Target, the endoribonuclease YbeY from an unclassified member of Candidatus Omnitrophota: MTEGVKLPFSKEKAVRYAEKILSILGNRAGSICILFTDDALIRRLNKRYRKRDKSTDVLAFETGDIIISAETAARNSRGFGSTLADELKLYMIHGILHLSGYDDTTSPKKETMRIMEERVLKRL

Starting design, a minibinder of 68 residues: MPLKLLKRKKRKPPKTPEEAKEQIKDLLKEFDIDPEDFEKLFFIVALDGGNRVYLGASFLDEEEEEEQ

Structure prediction before any mutation:
């Protein structure tokens, strides 16, 4: 049994964040499914679908599924000096932006996503 | 380079809580997730327009008197 990281907000709050993100972005992502999990599960999926046997922060699927590691978020939030709650919100925003057609394949596009993520986060 | 959205078995968006629960069960099976681990997971499912359909492993919270 892992002693994984607990979510820093209630189920109801998490749903309200997701709904607000969708609303801010014009509901262009359509139907979504977000799974908060740990490093062990996301590592297994990362290996299966990306062929990389290591944990990661977010995986997103064309079917609208977004997989988020709360353990990775906890480590990264400490590294950035942010809260776990804000880090998890950023991962939700990041996944929904990808489903909405944004990408980060070039430096200008990465900067655009960063700006969008910051603006959305401040409105949550 | 193209978006790095991953591919899995195709499905249509759920429109009811029952469809959402079935699709989550299908997702668990496709991802080879042990049912005992299901209670440690938290799901958010939203429909068109951001309406909530289902919240994670709260199946028991949906058993109410009006279901009789």
């Amino acid at each position: 049994m892992t002693e994984g990281v607990k979510l820093p907000f209630s189920k109801e709050k998490a749903v309200r964040y997701a709904e607000k993100i969708l609303s801010i972005l014009g509901n262009r992502a359509g139907s979504i499914c977000i799974l908060f999990t740990d490093d062990a599960l996301i590592r297994r999926l990362n290996k299966r679908y990306r062929k990389r046997d290591k944990s990661t922060d977010v995986l997103a699927f064309e079917t609208g599924d977004i997989i988020i590691s709360a353990e990775t978020a906890a480590r990264n939030s400490r590294g950035f000096g942010s809260t776990l709650a804000d880090e998890l919100k950023l991962y939700m925003i990041h996944g929904i932006l990808h489903l909405s057609g944004y990408d980060d394949t070039t430096s200008p596009k990465k900067e655009t996503m960063r700006i969008m993520e910051e603006r959305v986060l401040k409105r949550l | 380079m193209p978006l790095k959205l991953l591919k899995r078995k195709k499905r249509k968006p759920p429109k009811t809580p029952e469809e959402a629960k079935e699709q989550i069960k299908d997702l668990l099976k496709e991802f080879d997730i042990d049912p005992e681990d299901f209670e440690k997971l938290f799901f958010i499912v939203a429909l068109d327009g951001g309406n909530r359909v289902y919240l994670g492993a709260s199946f028991l919270d949906e058993e109410e008197e009006e279901e009789q």

The site runs from the target's strand S31–T37 and the helix around V15, past the helix bearing R44 and Y49, to the segment V58–D65 and nearby H98. The binder meets it with an N-terminal loop, a helix and an edge strand. All structures and binding effects described here are computed predictions, not measurements. Each step edits the incumbent, the best design so far, and is compared with it.

## Step 1: P14S+F42D

For P14S+F42D, predicted binding to the target is lower. Binder F42, on the edge strand, packs against target L7, K11, A14 and F36 and pairs backbones with F36. Aspartate keeps only K11, now through a salt bridge, and the pose shifts. Loop position 14 grazes target S31 either way. Lost nonpolar packing is the likelier cause, though the edits are not separated.

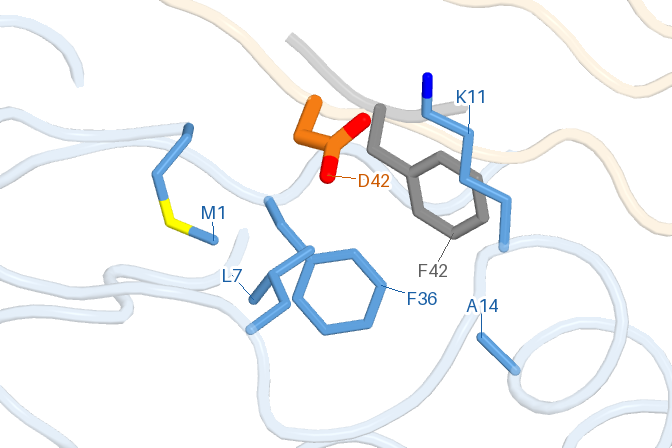
F42D beside target L7, K11, A14 and F36, with the old side chain gray, the new one orange and target residues blue. In every panel, a dashed line is a polar contact in that particular model; some don't hold up in repeat predictions, and the text doesn't count them.

## Step 2: L5E+L55K

Introduced into the binder, L5E+L55K compromises predicted affinity. L5, in the N-terminal loop, nestles among target A60, F61, E62, H98 and L99, whereas glutamate finds no stable partner. Neighboring binder L6 also loses its backbone hydrogen bond to target A60. On the binder's second strand, K55 still touches target V15, so suspicion falls mainly on position 5.

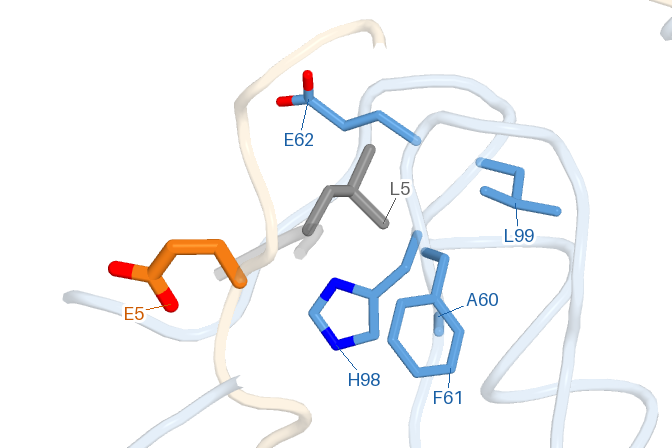
L5E with target A60, F61, E62, H98 and L99.

## Step 3: L5K

Modelled engagement of the target by the L5K variant wanes. Of leucine's partners, lysine retains only target E62, and binder L6 again loses its bond to A60. This largely nonpolar patch seems no more welcoming to a positive charge than to a negative one.

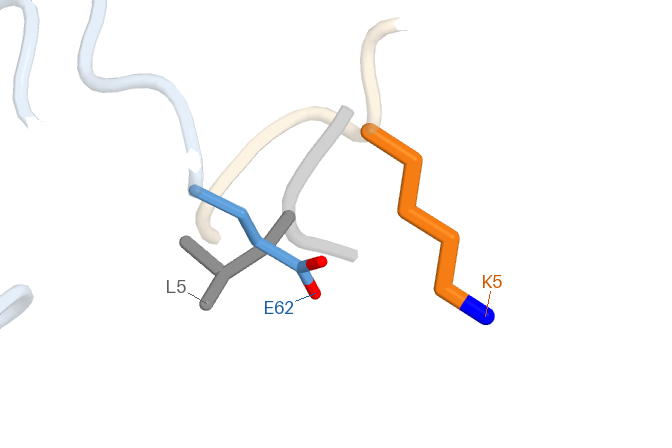
L5K near target E62, with the old binder laid onto the new pose.

## Step 4: Q23Y+D48E

With Q23Y+D48E, the binder is predicted to bind more avidly. Q23, on the first helix, has no lasting target contact. Tyrosine reaches across to pack on target C33 and D65 and hydrogen-bond to D65, a natural use of a ring tipped with a hydroxyl. In a binder loop, E48 settles against target G30. Both edits pass into the new incumbent, their shares unresolved by this step.

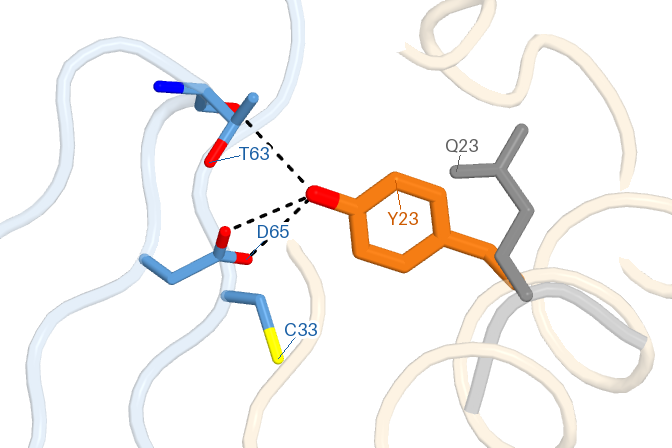
Q23Y with target C33, T63 and D65.

## Step 5: L3V

In silico, L3V should not appreciably alter affinity. Near the binder's N-terminus, L3 lies against target V58, L59, A60, H94 and H98, while the shorter valine only brushes the area around H98 and D104. The contacts do not explain why this retreat costs so little. L3 stays.

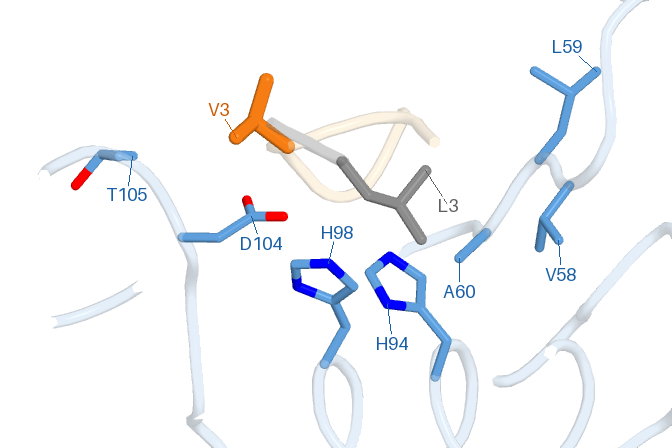
L3V with target V58, L59, A60, H94, H98 and D104.

## Step 6: Y23Q

The Y23Q variant is predicted to bind far less tightly than the incumbent. Restoring glutamine erases this position's contacts with target C33 and D65, and binder R8 loses its hydrogen bond to target T63. Because E48 remains, the reversal isolates tyrosine and suggests that it drove the gain in step 4.

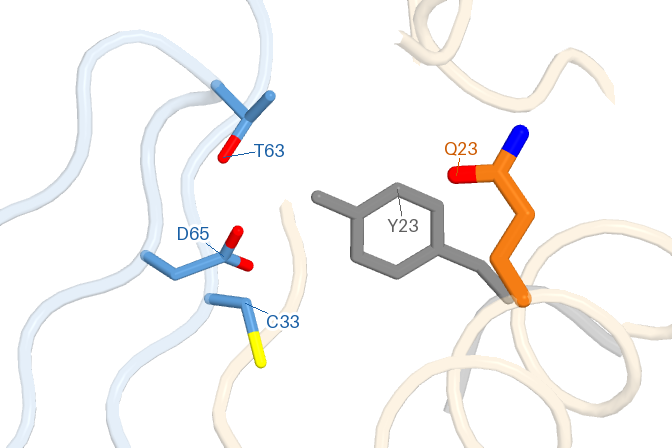
Y23Q with target C33, T63 and D65.

## Step 7: L6I+A46E

For L6I+A46E, computed binding is much lower. Isoleucine preserves the loop's packing on target R50, L59 and F61 and its backbone bonds to A60 and E62. On the edge strand, however, E46 loses the backbone pairing that alanine made with target I32, and the pose shifts. A bulky, charged side chain may not fit there, although neither edit is tested alone.

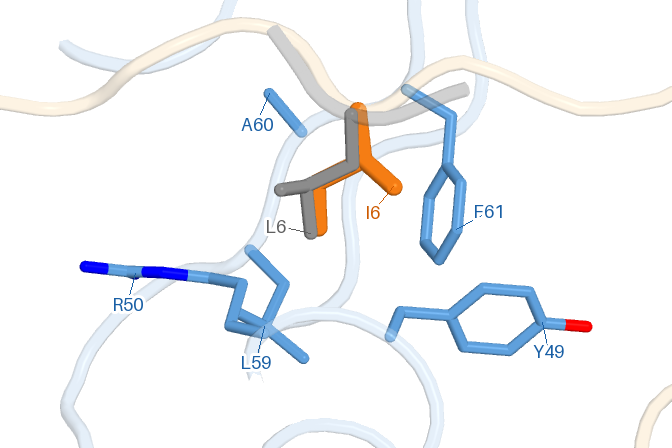
L6I with target Y49, R50, L59, A60 and F61.

## Step 8: R8Y

Introduced into the binder, R8Y gives a poorer predicted affinity. Tyrosine keeps this loop position's packing on target Y49, F61 and T63 and its hydrogen bond to T63. But arginine's salt bridge with target D65 becomes a hydrogen bond from a neutral donor, suggesting that the charge itself matters.

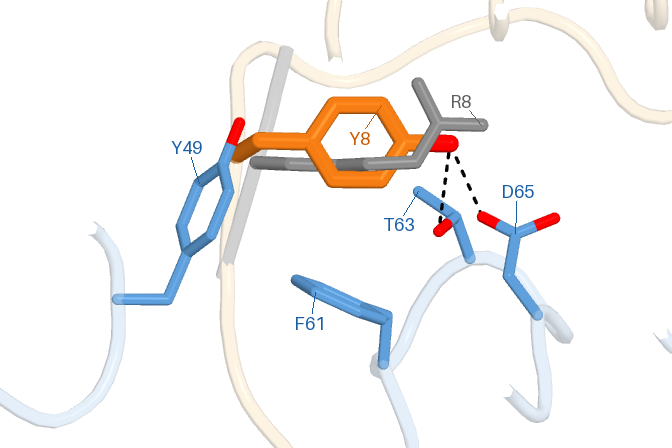
R8Y with target Y49, F61, T63 and D65.

## Step 9: Y23M+F31W

Predicted engagement of the target by the Y23M+F31W variant weakens. Methionine still touches target C33 but has no hydroxyl to offer D65. Further along the same helix, W31 keeps phenylalanine's packing on target L45 and F61, touches I67 and hydrogen-bonds to Y49. The missing tyrosine could account for the decline, leaving tryptophan's own effect uncertain.

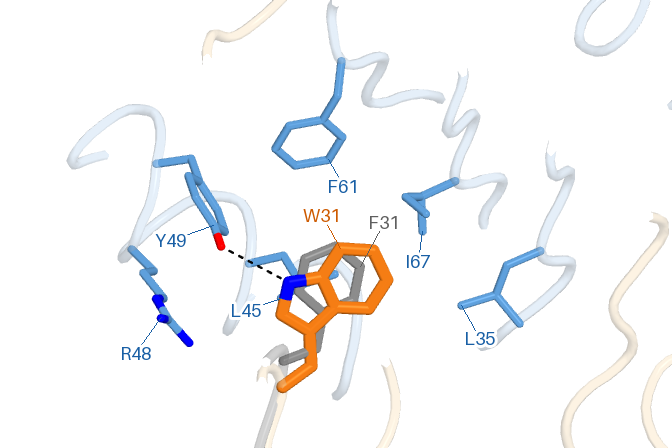
F31W with target L45, Y49, F61 and I67.

## Step 10: F43D

With F43D, the binder is expected to bind far less avidly. Edge-strand F43 rests on target L35. Aspartate gives up that contact and forms a salt bridge with target K11 in a shifted pose. An exposed ion pair is probably poor compensation for nonpolar packing that helps seat the strand.

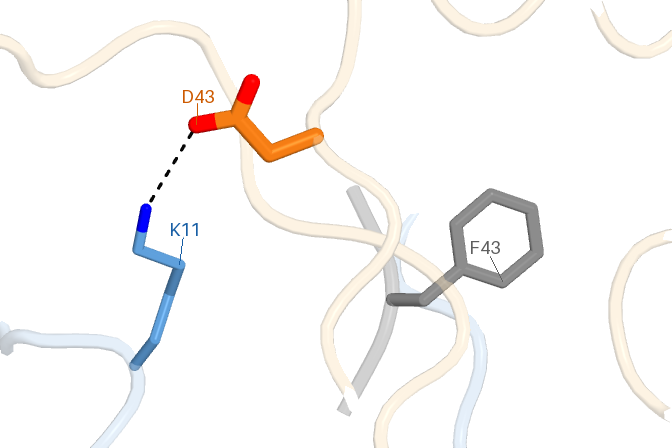
F43D near target K11, with the old binder laid onto the new pose.

## Step 11: R52S

In silico, R52S should raise affinity for the target. The long arginine, in a binder loop, only skims target E19 and L22. Serine sits against E19 and hydrogen-bonds to it, while binder A46 gains packing on target I32. A small donor seems to fit here better than a flexible side chain of complementary charge. S52 joins the incumbent.

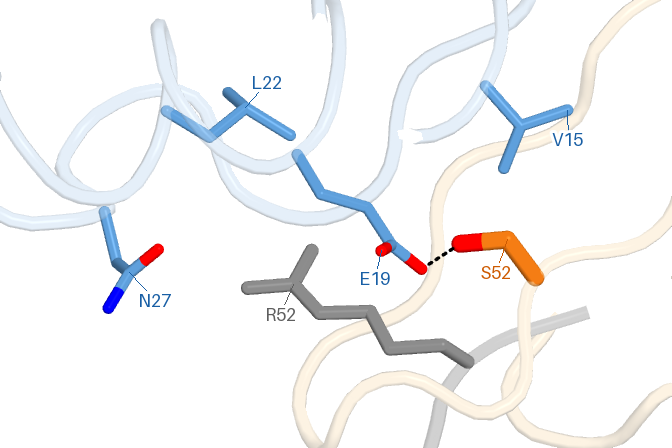
R52S with target V15, E19, L22 and N27.

## Step 12: E30P

The E30P variant is predicted to bind much less tightly than the incumbent. At the end of the first helix, the backbone of E30 hydrogen-bonds to target R48; proline merely leans against it. Binder R8 also loses hold of target T63. Proline's ring and missing amide hydrogen plausibly distort the helix and its approach to the target.

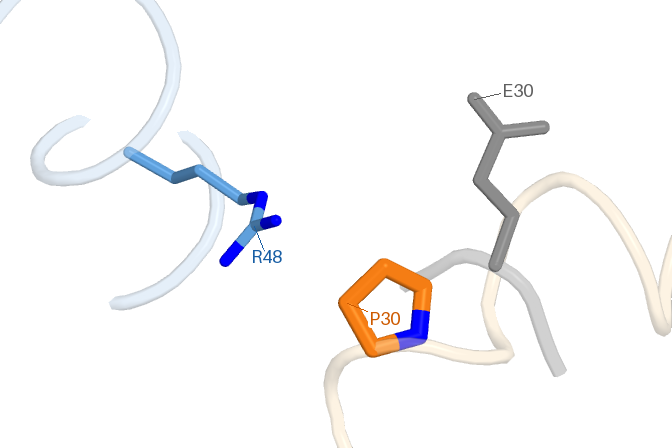
E30P beside target R48, with the old binder laid onto the new pose.

## Step 13: L5D

For L5D, predicted binding is lower. Aspartate touches only target E62, abandoning leucine's contacts with A60, F61, H98 and L99. All the charged replacements tried here vacate that patch, which points to a need for hydrophobic bulk.

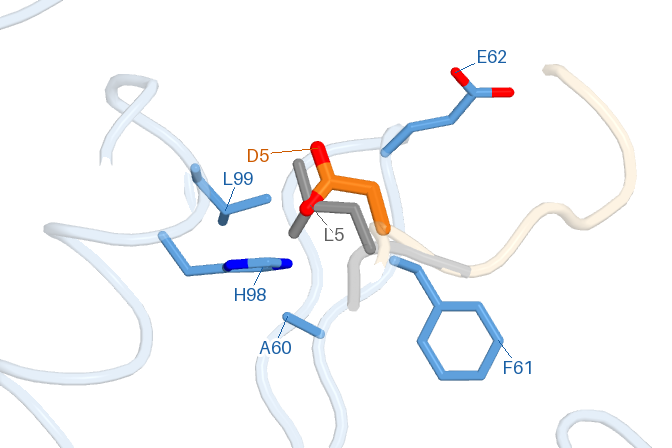
L5D with target A60, F61, E62, H98 and L99.

## Step 14: F31V+Q68H

Introduced into the binder, F31V+Q68H sharply reduces computed affinity. Valine keeps the backbone bond to target R44 and the contact with L45 but no longer reaches the rings of Y49 and F61. The binder's terminal Q68 scarcely meets target E12, and histidine makes no lasting contact. Lost aromatic packing is the probable cause, though it is not isolated.

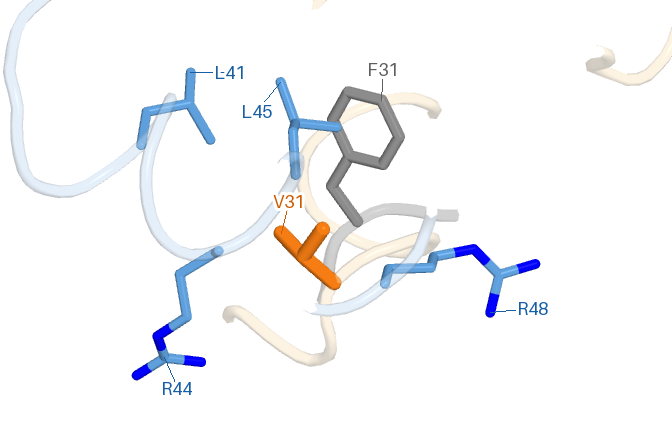
F31V with target L41, R44, L45 and R48, with the old binder laid onto the new pose.

## Step 15: F42L

Modelled engagement of the target by the F42L variant is essentially unchanged. Leucine loses target L7 and A14 but keeps K11, F36 and the backbone pairing, and binder I44 now also touches F36. Unlike the aspartate of step 1, it stays nonpolar, so the ring itself appears dispensable. The incumbent keeps F42.

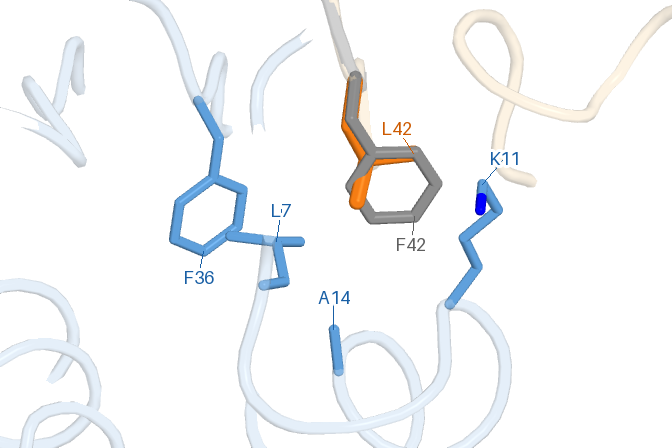
F42L with target L7, K11, A14 and F36.

## Step 16: E30Q+F42I

With E30Q+F42I, the binder may well bind about as before, according to the prediction. Glutamine retains the backbone bond to target R48 that proline lost, suggesting that position 30 depends more on backbone geometry than on charge. Isoleucine packs on target V5, L7 and F36 and preserves the strand pairing. Neither edit is carried forward.

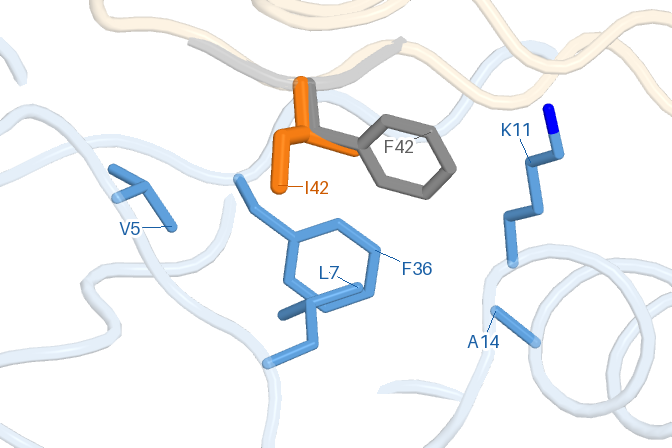
F42I with target V5, L7, K11, A14 and F36.

## Step 17: L41T

In silico, L41T should increase affinity. Just before the edge strand, the binder's leucine touches target L35, T37 and L41; threonine keeps only L35. Next door, binder K40 gains a backbone hydrogen bond to target T37 and packs on D38, and binder M1 reaches target D57. The smaller residue may let its neighbor approach more closely. T41 enters the incumbent.

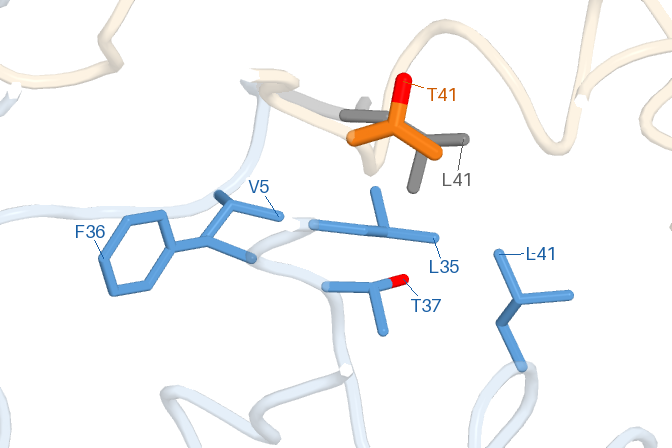
L41T with target V5, L35, F36, T37 and L41.

## What the target asks of a binder

The best design carries Q23Y+D48E+R52S+L41T and is predicted to bind far better than the start.

Final sequence: MPLKLLKRKKRKPPKTPEEAKEYIKDLLKEFDIDPEDFEKTFFIVALEGGNSVYLGASFLDEEEEEEQ

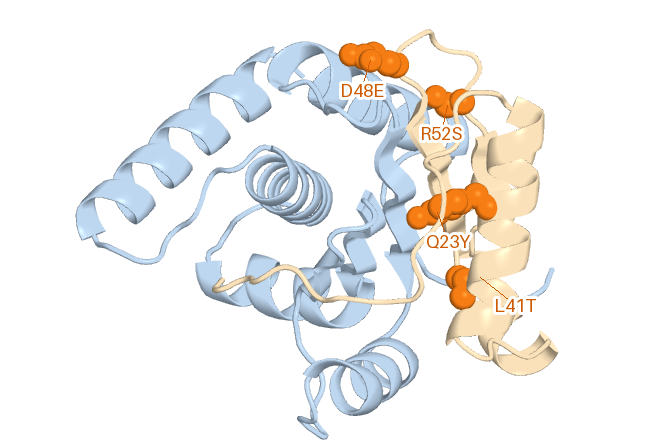
The final complex, with the target pale blue, the binder pale orange and side chains that differ from the start as orange spheres.

The predictions favor a binder strand paired with target I32, I34 and F36, carrying a sizable nonpolar residue at 42, phenylalanine at 43 and probably a small residue at 46. In the N-terminal loop they favor leucine at 5 against target A60, F61 and L99, and arginine at 8 opposite D65. On the helix they favor tyrosine at 23, spanning target C33 and D65, and probably an aromatic ring at 31 against Y49 and F61. At the margins, small hydroxyl-bearing residues do well: threonine at 41 beside target L35 and serine at 52 facing E19.

The changes to avoid, on these predictions, are charge at binder positions 5 and 43 and probably at 42 and 46, proline at 30, and any trade of established nonpolar packing for a salt bridge with target K11.